Designing a nanobody against a Rhizobiaceae copper chaperone

Our starting design is a 126-residue nanobody, modelled against a helix, a strand and the adjoining loops of a copper chaperone from Rhizobiaceae. All structures and binding changes here come from computation, not laboratory measurement.

Target: MYEFDIPNMTCGHCAGTVKKAIEQADPAASSIIDVGTRKAKIETSVSPEAMAAAINDAGYPTTFKSV

Starting design: QVQLVESGGALVQPGGSLRLSCAASGFTFEDSSMRWYRQAPGKEREWVAAINSSGDGTTYEDSVKGRFTISRDDARNTVYLQMNSLKPEDTAVYYCAAVTLVSDERRLILKDYYHWGQGTQVTVSS

Predicted complex (target, then binder):
């Protein structure tokens, strides 16, 4: 499981867009998206690099760490 | 009210084929990812296949890859599982799942909320 910092995710609409990006990268992924802290916890079978690339491609630059 | 109704489960011989359907209502189907799970007697429910909301992203559990195909028909609010080359180890109750977002109004936390159907029995036996 990885935690993604998504500083530009500032509202519910942004979170919805991020969620769609997560699903595009891994249709089986599970996530908890916290707009207040601008973080997402994502459980996925793809690499965190691939997941970050998908979120970045949706317009939300992100970094991650193992949690 | 979210409803998922699976159908198409049957008794089939090894090597046979079967198509499961899951009719969905009570949510915006075209915005949801859809998944199939299965639970064999005495085992935990396990993930089988998933399809993203646009329908162009699919993924499969390794033991079914190449044999099972998930698809969706947004006009009919239906997800399908085409099962080919069936084996006795595929015997299980198959469940459709829809994943929707729920929010915590206090913190704007969005998390996956799973809705489940009642399941359809698939039995692969000589």

Numbering runs sequentially along each chain and follows no antibody scheme. The binder's Arg35, Trp47, Ala50 and Thr59 gather around the target's Pro27–Ala28 loop. Its CDR3 follows the target from Ser30 to Val35, forming backbone hydrogen bonds, while binder Leu101 and Asp112 meet target Lys19 on the helix. Each mutant is made from the running best and compared with it.

What do S53D, S54D and T58S do to the strength of the complex?

Prediction: They weaken it. In CDR2, Ser53 only grazes target Glu23, Thr58 grazes target Pro27, and Ser54 has no regular partner. The mutant cannot be placed reliably. Added negative charge near Glu23 may be unwelcome, though no single replacement can be blamed.

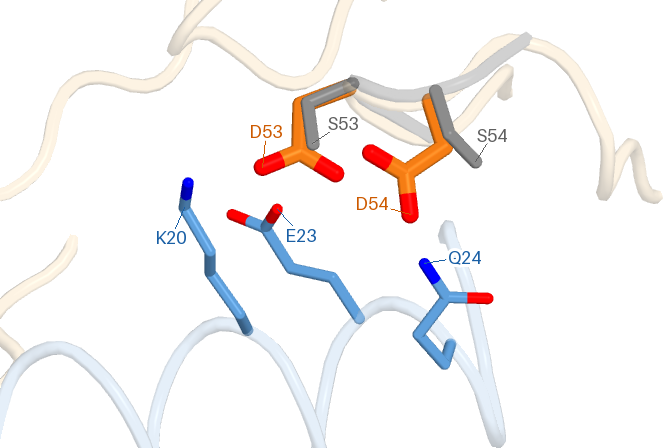
S53D and S54D overlaid on the earlier pose, with old side chains gray, new ones orange, and target Lys20, Glu23 and Gln24 blue. Throughout, dashed lines are the polar contacts of just the one model drawn; only those that persist from model to model count as bonds in the text.

Is the mutant with R35S and D112N expected to be the better binder?

Prediction: No, it is worse. Binder Arg35 rests on target Ala28 and hydrogen-bonds to the Ala29 backbone. Binder Asp112 forms a salt bridge with target Lys19 and bonds to the Ser31 backbone. Serine lacks the reach and asparagine the charge, which may explain why no dependable pose emerges.

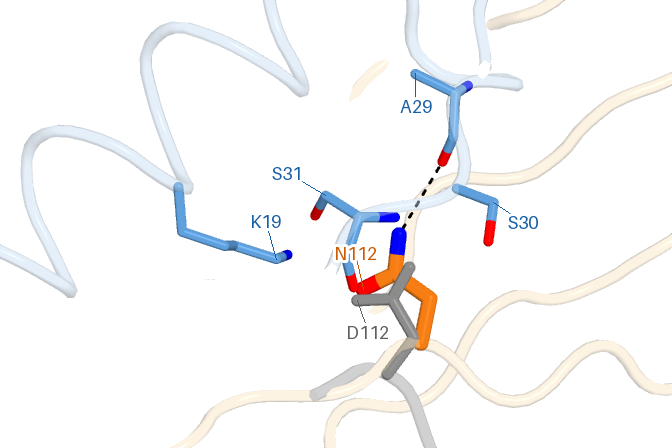
D112N beside target Lys19, Ser30 and Ser31.

Does N52Y make the nanobody bind the target better?

Prediction: No, it binds worse. Asn52 in CDR2 lightly brushes target Glu23, Gln24 and Pro27. A tyrosine ring may be too large for that space, although the mutant's placement is too uncertain to show a clash.

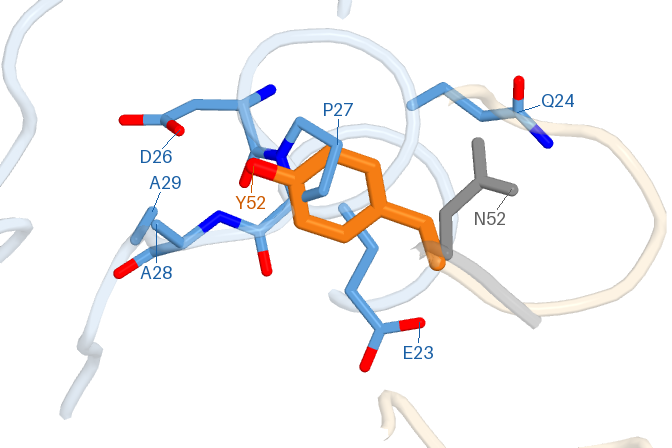
N52Y overlaid on the earlier pose, near target Glu23, Gln24 and Pro27.

Do T59S and I109T weaken or strengthen binding?

Prediction: They weaken it. Binder Thr59 lies against target Pro27, and binder Ile109 against target Asp34. Both replacements remove nonpolar surface, so poorer packing is plausible, but there is no trustworthy pose to inspect.

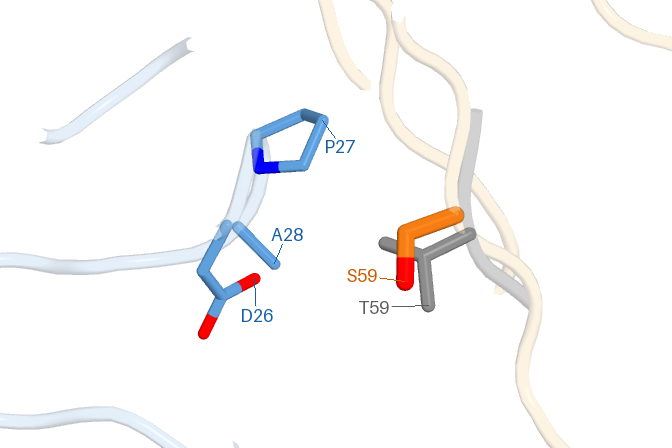
T59S beside target Asp26, Pro27 and Ala28.

How would you characterise the impact of R35S, S54Y and G57L on the bound state?

Prediction: It is destabilised. The binder gives up Arg35, which holds target Ala28 and Ala29, and adds bulk at the unengaged Ser54 and at Gly57, which skims target Pro27. The new geometry is unresolved. R35S again appears in a losing mutant, which is suggestive but does not isolate it.

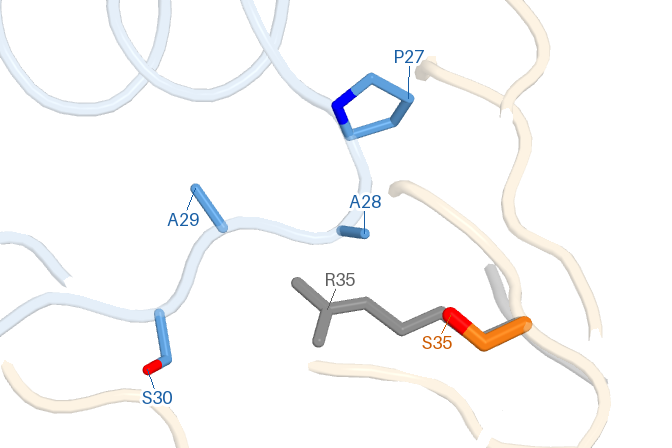
R35S beside target Pro27, Ala28 and Ala29.

What does I109R do to the strength of the complex?

Prediction: It weakens it. Binder Ile109 leans on target Asp34, so you might expect arginine to gain a salt bridge. Instead the complex has no convincing arrangement. Isoleucine's branched side chain favors an extended backbone, and that may matter more here than opposite charge.

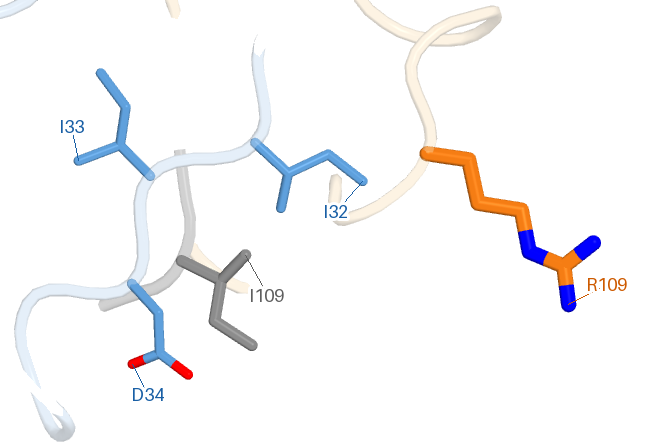
I109R overlaid on the earlier pose, along target Ile32, Ile33 and Asp34.

Is the mutant with S33T and L110I expected to be the better binder?

Prediction: Yes, it is better. In CDR1, Ser33 hardly reaches target Glu23, whereas Thr33 hydrogen-bonds to it and packs against target Pro27. Threonine keeps the hydroxyl and adds a methyl, apparently suiting this mixed surface. Binder Ile110 retains the backbone bond to target Ile33 but loses leucine's contact with target Ala15. Binder Leu108 also stops packing against target Val35, and binder Tyr114 loses its bond to target Ser30. Both replacements enter the running best, with the credit undivided.

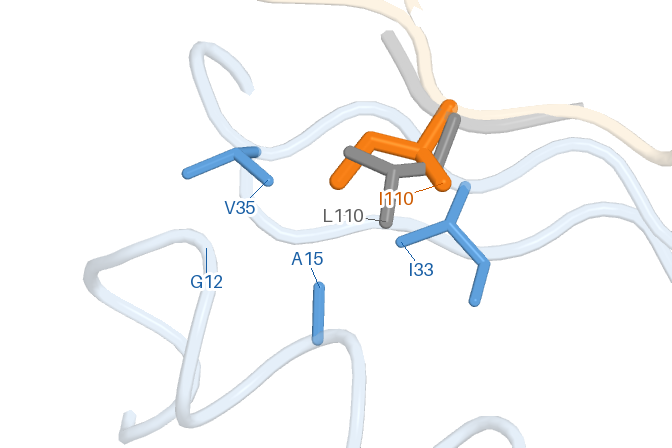
L110I among target Ala15, Ile33 and Val35.

Does L101G make the nanobody bind better?

Prediction: Yes, binding goes up. Binder Leu101 lies against target Lys19, while glycine makes no lasting contact. Elsewhere in CDR3, however, Leu108 regains its packing with target Val35, and Ile110 reaches target Ala15. Removing a greasy side chain from beside a charged one may let the loop settle. Gly101 is carried forward.

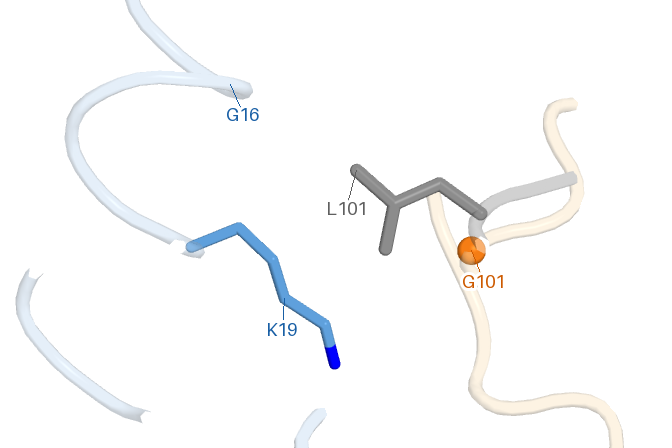
L101G near target Gly16 and Lys19.

Does L108E weaken or strengthen binding?

Prediction: Neither; it is about steady. Binder Glu108 loses leucine's packing against target Val35 but keeps the backbone hydrogen bond to it, and binder Ser53 gains a bond to target Gln24. The side chain at 108 seems to matter little. The running best keeps leucine.

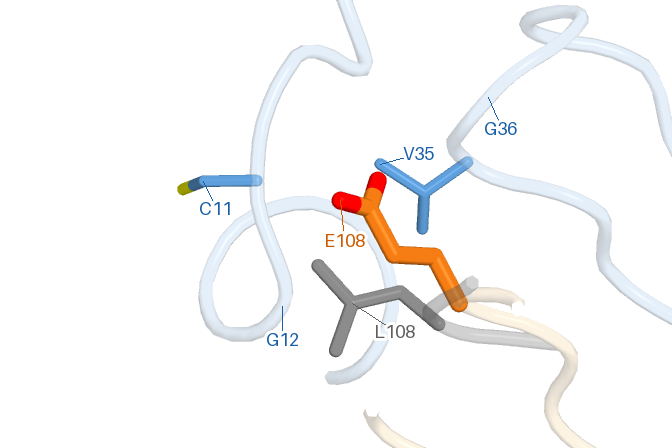
L108E near target Cys11, Val35 and Gly36.

How would you characterise the impact of L108G on the bound state?

Prediction: It is essentially unaltered. Again the packing against target Val35 goes and the backbone bond survives. Since even glycine serves, this position probably contributes through its main chain. The running best is unchanged.

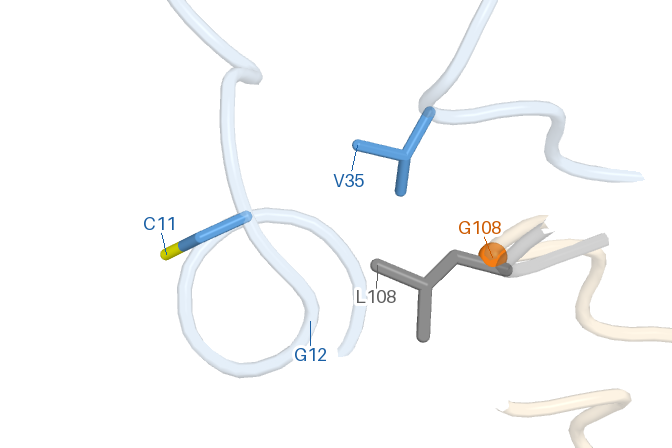
L108G near target Cys11, Gly12 and Val35.

What do R107Y, L108W, I109K and I110A do to the strength of the complex?

Prediction: They weaken it greatly. In the running best, Arg107 forms a salt bridge with target Asp34, and Ile109 rests against that same residue. Binder Leu108 holds target Val35, and binder Ile110 holds target Ala15 and Ile33. The mutant has no reliable pose. Rewriting the whole stretch may disrupt its backbone pairing with the target.

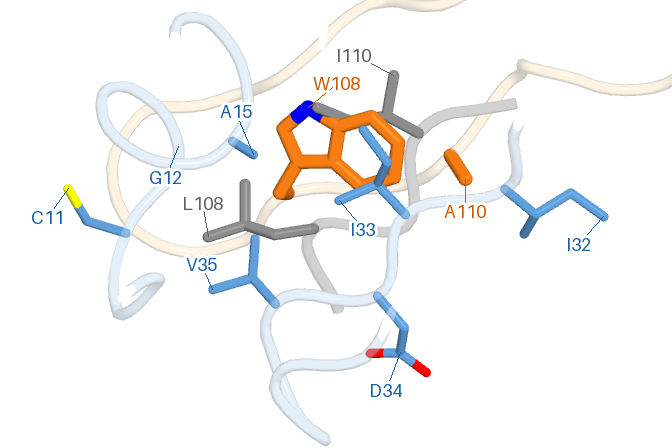
L108W and I110A beside target Ala15, Ile33 and Val35.

Is the mutant with A50R and K111S expected to be the better binder?

Prediction: No, it is far worse. Binder Ala50 sits against target Pro27 and Ala28, and binder Lys111 lies on target Ile32. Arginine probably crowds the first site, while serine may fall short of the second. Without a credible pose, both remain inferences.

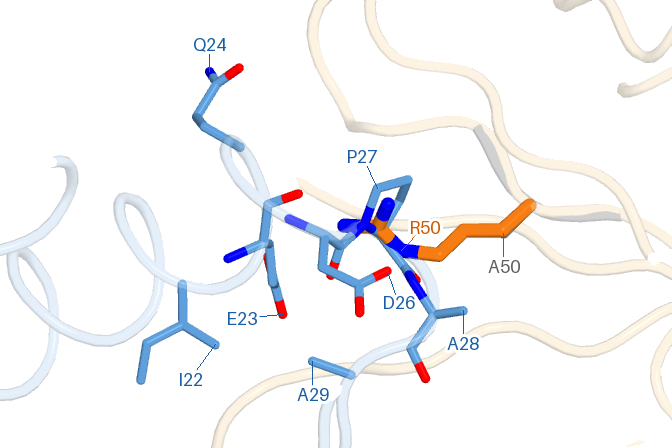
A50R overlaid on the earlier pose, near target Glu23, Pro27 and Ala28.

Does G57A make the nanobody bind better?

Prediction: Yes, binding goes up. Binder Gly57 scarcely meets target Pro27, but alanine packs against both Pro27 and Gln24, and binder Asn52 now settles on target Glu23. The added methyl appears to fill a small gap and may also steady CDR2. Ala57 joins the running best.

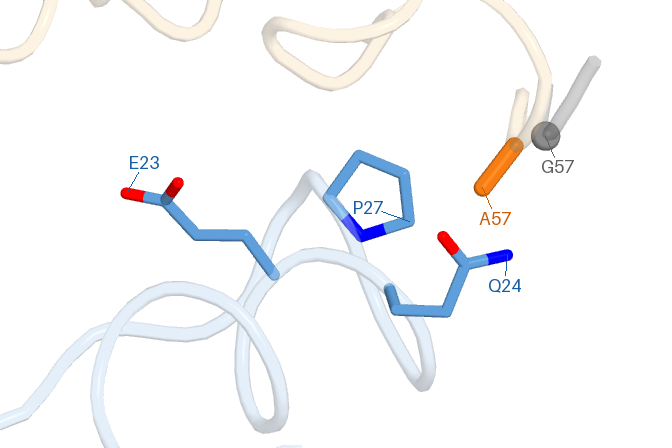
G57A beside target Glu23, Gln24 and Pro27.

Do S32A, D56T, L108G and K111R weaken or strengthen binding?

Prediction: They strengthen it. Binder position 32 remains unengaged, Thr56 keeps aspartate's hydrogen bond to target Gln24, and Gly108 keeps the backbone bond to target Val35. Binder Arg111 only brushes target Ser31 and Ile32, where lysine packs against Ile32, and binder Tyr114 recovers its bond to target Ser30. These contacts do not clearly explain the gain. All four replacements are carried forward.

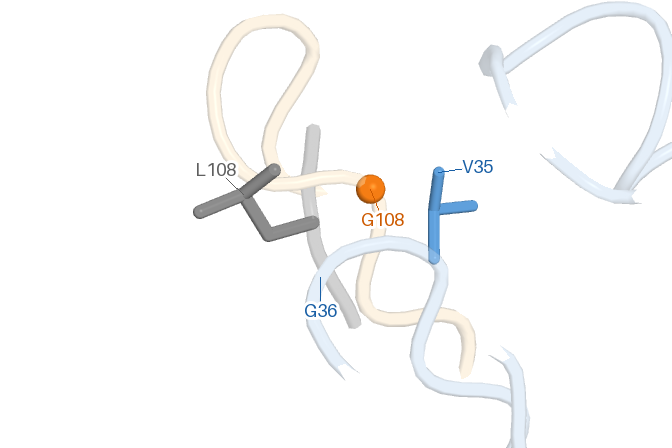
L108G beside target Val35 and Gly36.

How would you characterise the impact of R35K, A50P and R111Y on the bound state?

Prediction: It is destabilised. Binder Arg35 hydrogen-bonds to the target backbone at Pro27 and Ala29 and rests on Ala28; lysine makes only glancing contact. Binder Pro50 preserves alanine's contacts, and Tyr111 merely grazes target Ser31. Binder Ile109 gains packing with target Ile32, but binder Thr33 and Asn52 lose theirs with target Pro27, as Ile110 does with target Ala15. Arginine's forked hydrogen-bonding head may offer something charge alone cannot, though the other replacements could share the blame.

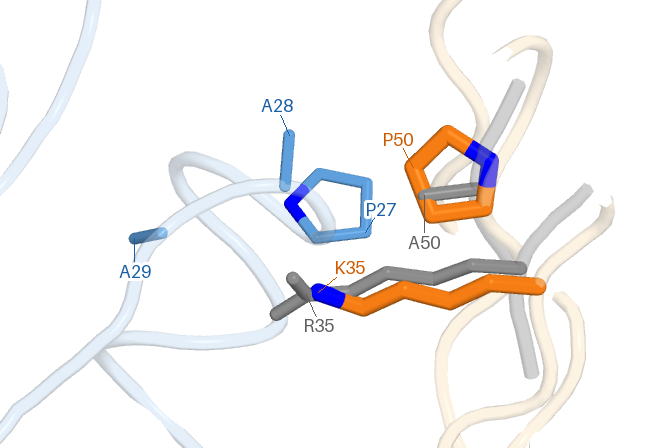
R35K and A50P beside target Pro27, Ala28 and Ala29.

What do G101D, G108E and D112E do to the strength of the complex?

Prediction: They strengthen it. Unlike glycine, binder Asp101 packs against target Lys19 and forms a salt bridge with it, despite lying near the negative target Glu23. Binder Glu112 keeps the bridge to Lys19 and the bond to the target's Ser31 backbone, adding packing against Ser30. Binder Glu108 retains the backbone bond to target Val35.

Elsewhere, binder Ser53 bonds to target Glu23 and binder Thr59 reaches target Ala28. The binder loses Thr33's packing with target Pro27, Ile110's with target Ala15, and Tyr114's bond to target Ser30. Flanking Lys19 with acids is a plausible source of the gain, but is not tested alone. All three replacements are kept.

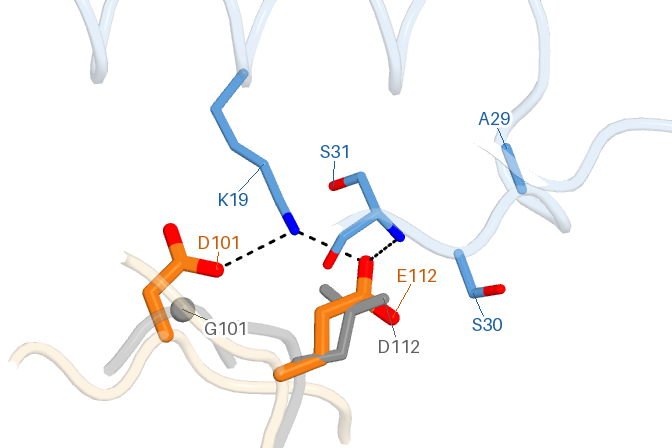
G101D and D112E around target Lys19, Ser30 and Ser31.

Is the mutant with R35W, R107Y, I109N and Y114F expected to be the better binder?

Prediction: No, it is far worse. In the running best, Arg107 now has no stable partner and Tyr114 only skims target Ser30, whereas Arg35 grips the target's Pro27–Ala29 loop and Ile109 lies on target Asp34. Losing Arg35 and Ile109 therefore seems the likelier cause, but the mutant cannot be positioned with confidence.

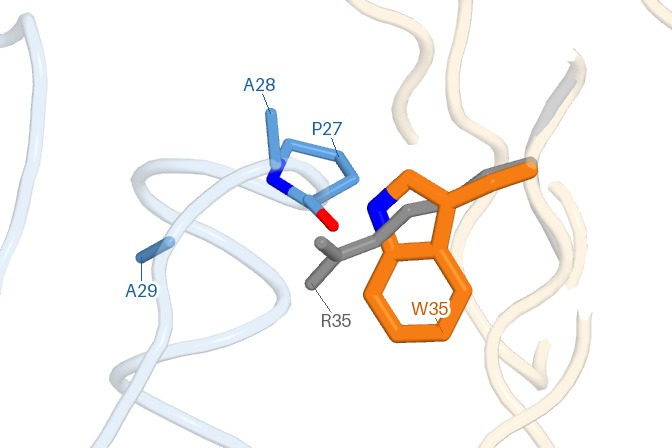
R35W overlaid on the earlier pose, beside target Pro27, Ala28 and Ala29.

The overall best design carries S32A, S33T, D56T, G57A, L101D, L108E, L110I, K111R and D112E. It is predicted to bind far better than the start, with a confidently modelled interface.

Final design: QVQLVESGGALVQPGGSLRLSCAASGFTFEDATMRWYRQAPGKEREWVAAINSSGTATTYEDSVKGRFTISRDDARNTVYLQMNSLKPEDTAVYYCAAVTDVSDERREIIREYYHWGQGTQVTVSS

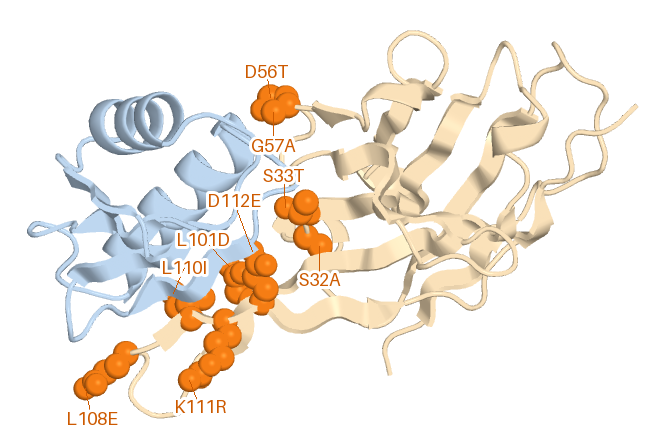
The final complex, with the target pale blue, the binder pale orange and side chains that differ from the start as orange spheres.

So what does this target want from a binder? Around its Pro27–Ala28 loop, the predictions favor a close fit: binder Arg35 bonding to the backbone, Trp47 and Thr59 packing alongside, and small alanines at 50 and 57. Facing the helix, they favor compact, neutral polar groups, with binder Thr33, Asn52, Ser53 and Thr56 hydrogen-bonding to target Lys20, Glu23 or Gln24. Target Lys19 is best met by acids at binder positions 101 and 112, and even glycine outdoes leucine at 101.

Along the target strand, the predictions favor preserving the backbone bonds from binder positions 108 and 110, with isoleucine at 109 and 110. Position 108 accepts leucine, glutamate or glycine. They argue directly against tyrosine at binder position 52 and arginine at 109. Less certainly, since these come in combination, they argue against replacing Arg35, putting arginine at 50, adding acids at 53 and 54, or rewriting the strand-pairing stretch of CDR3 all at once.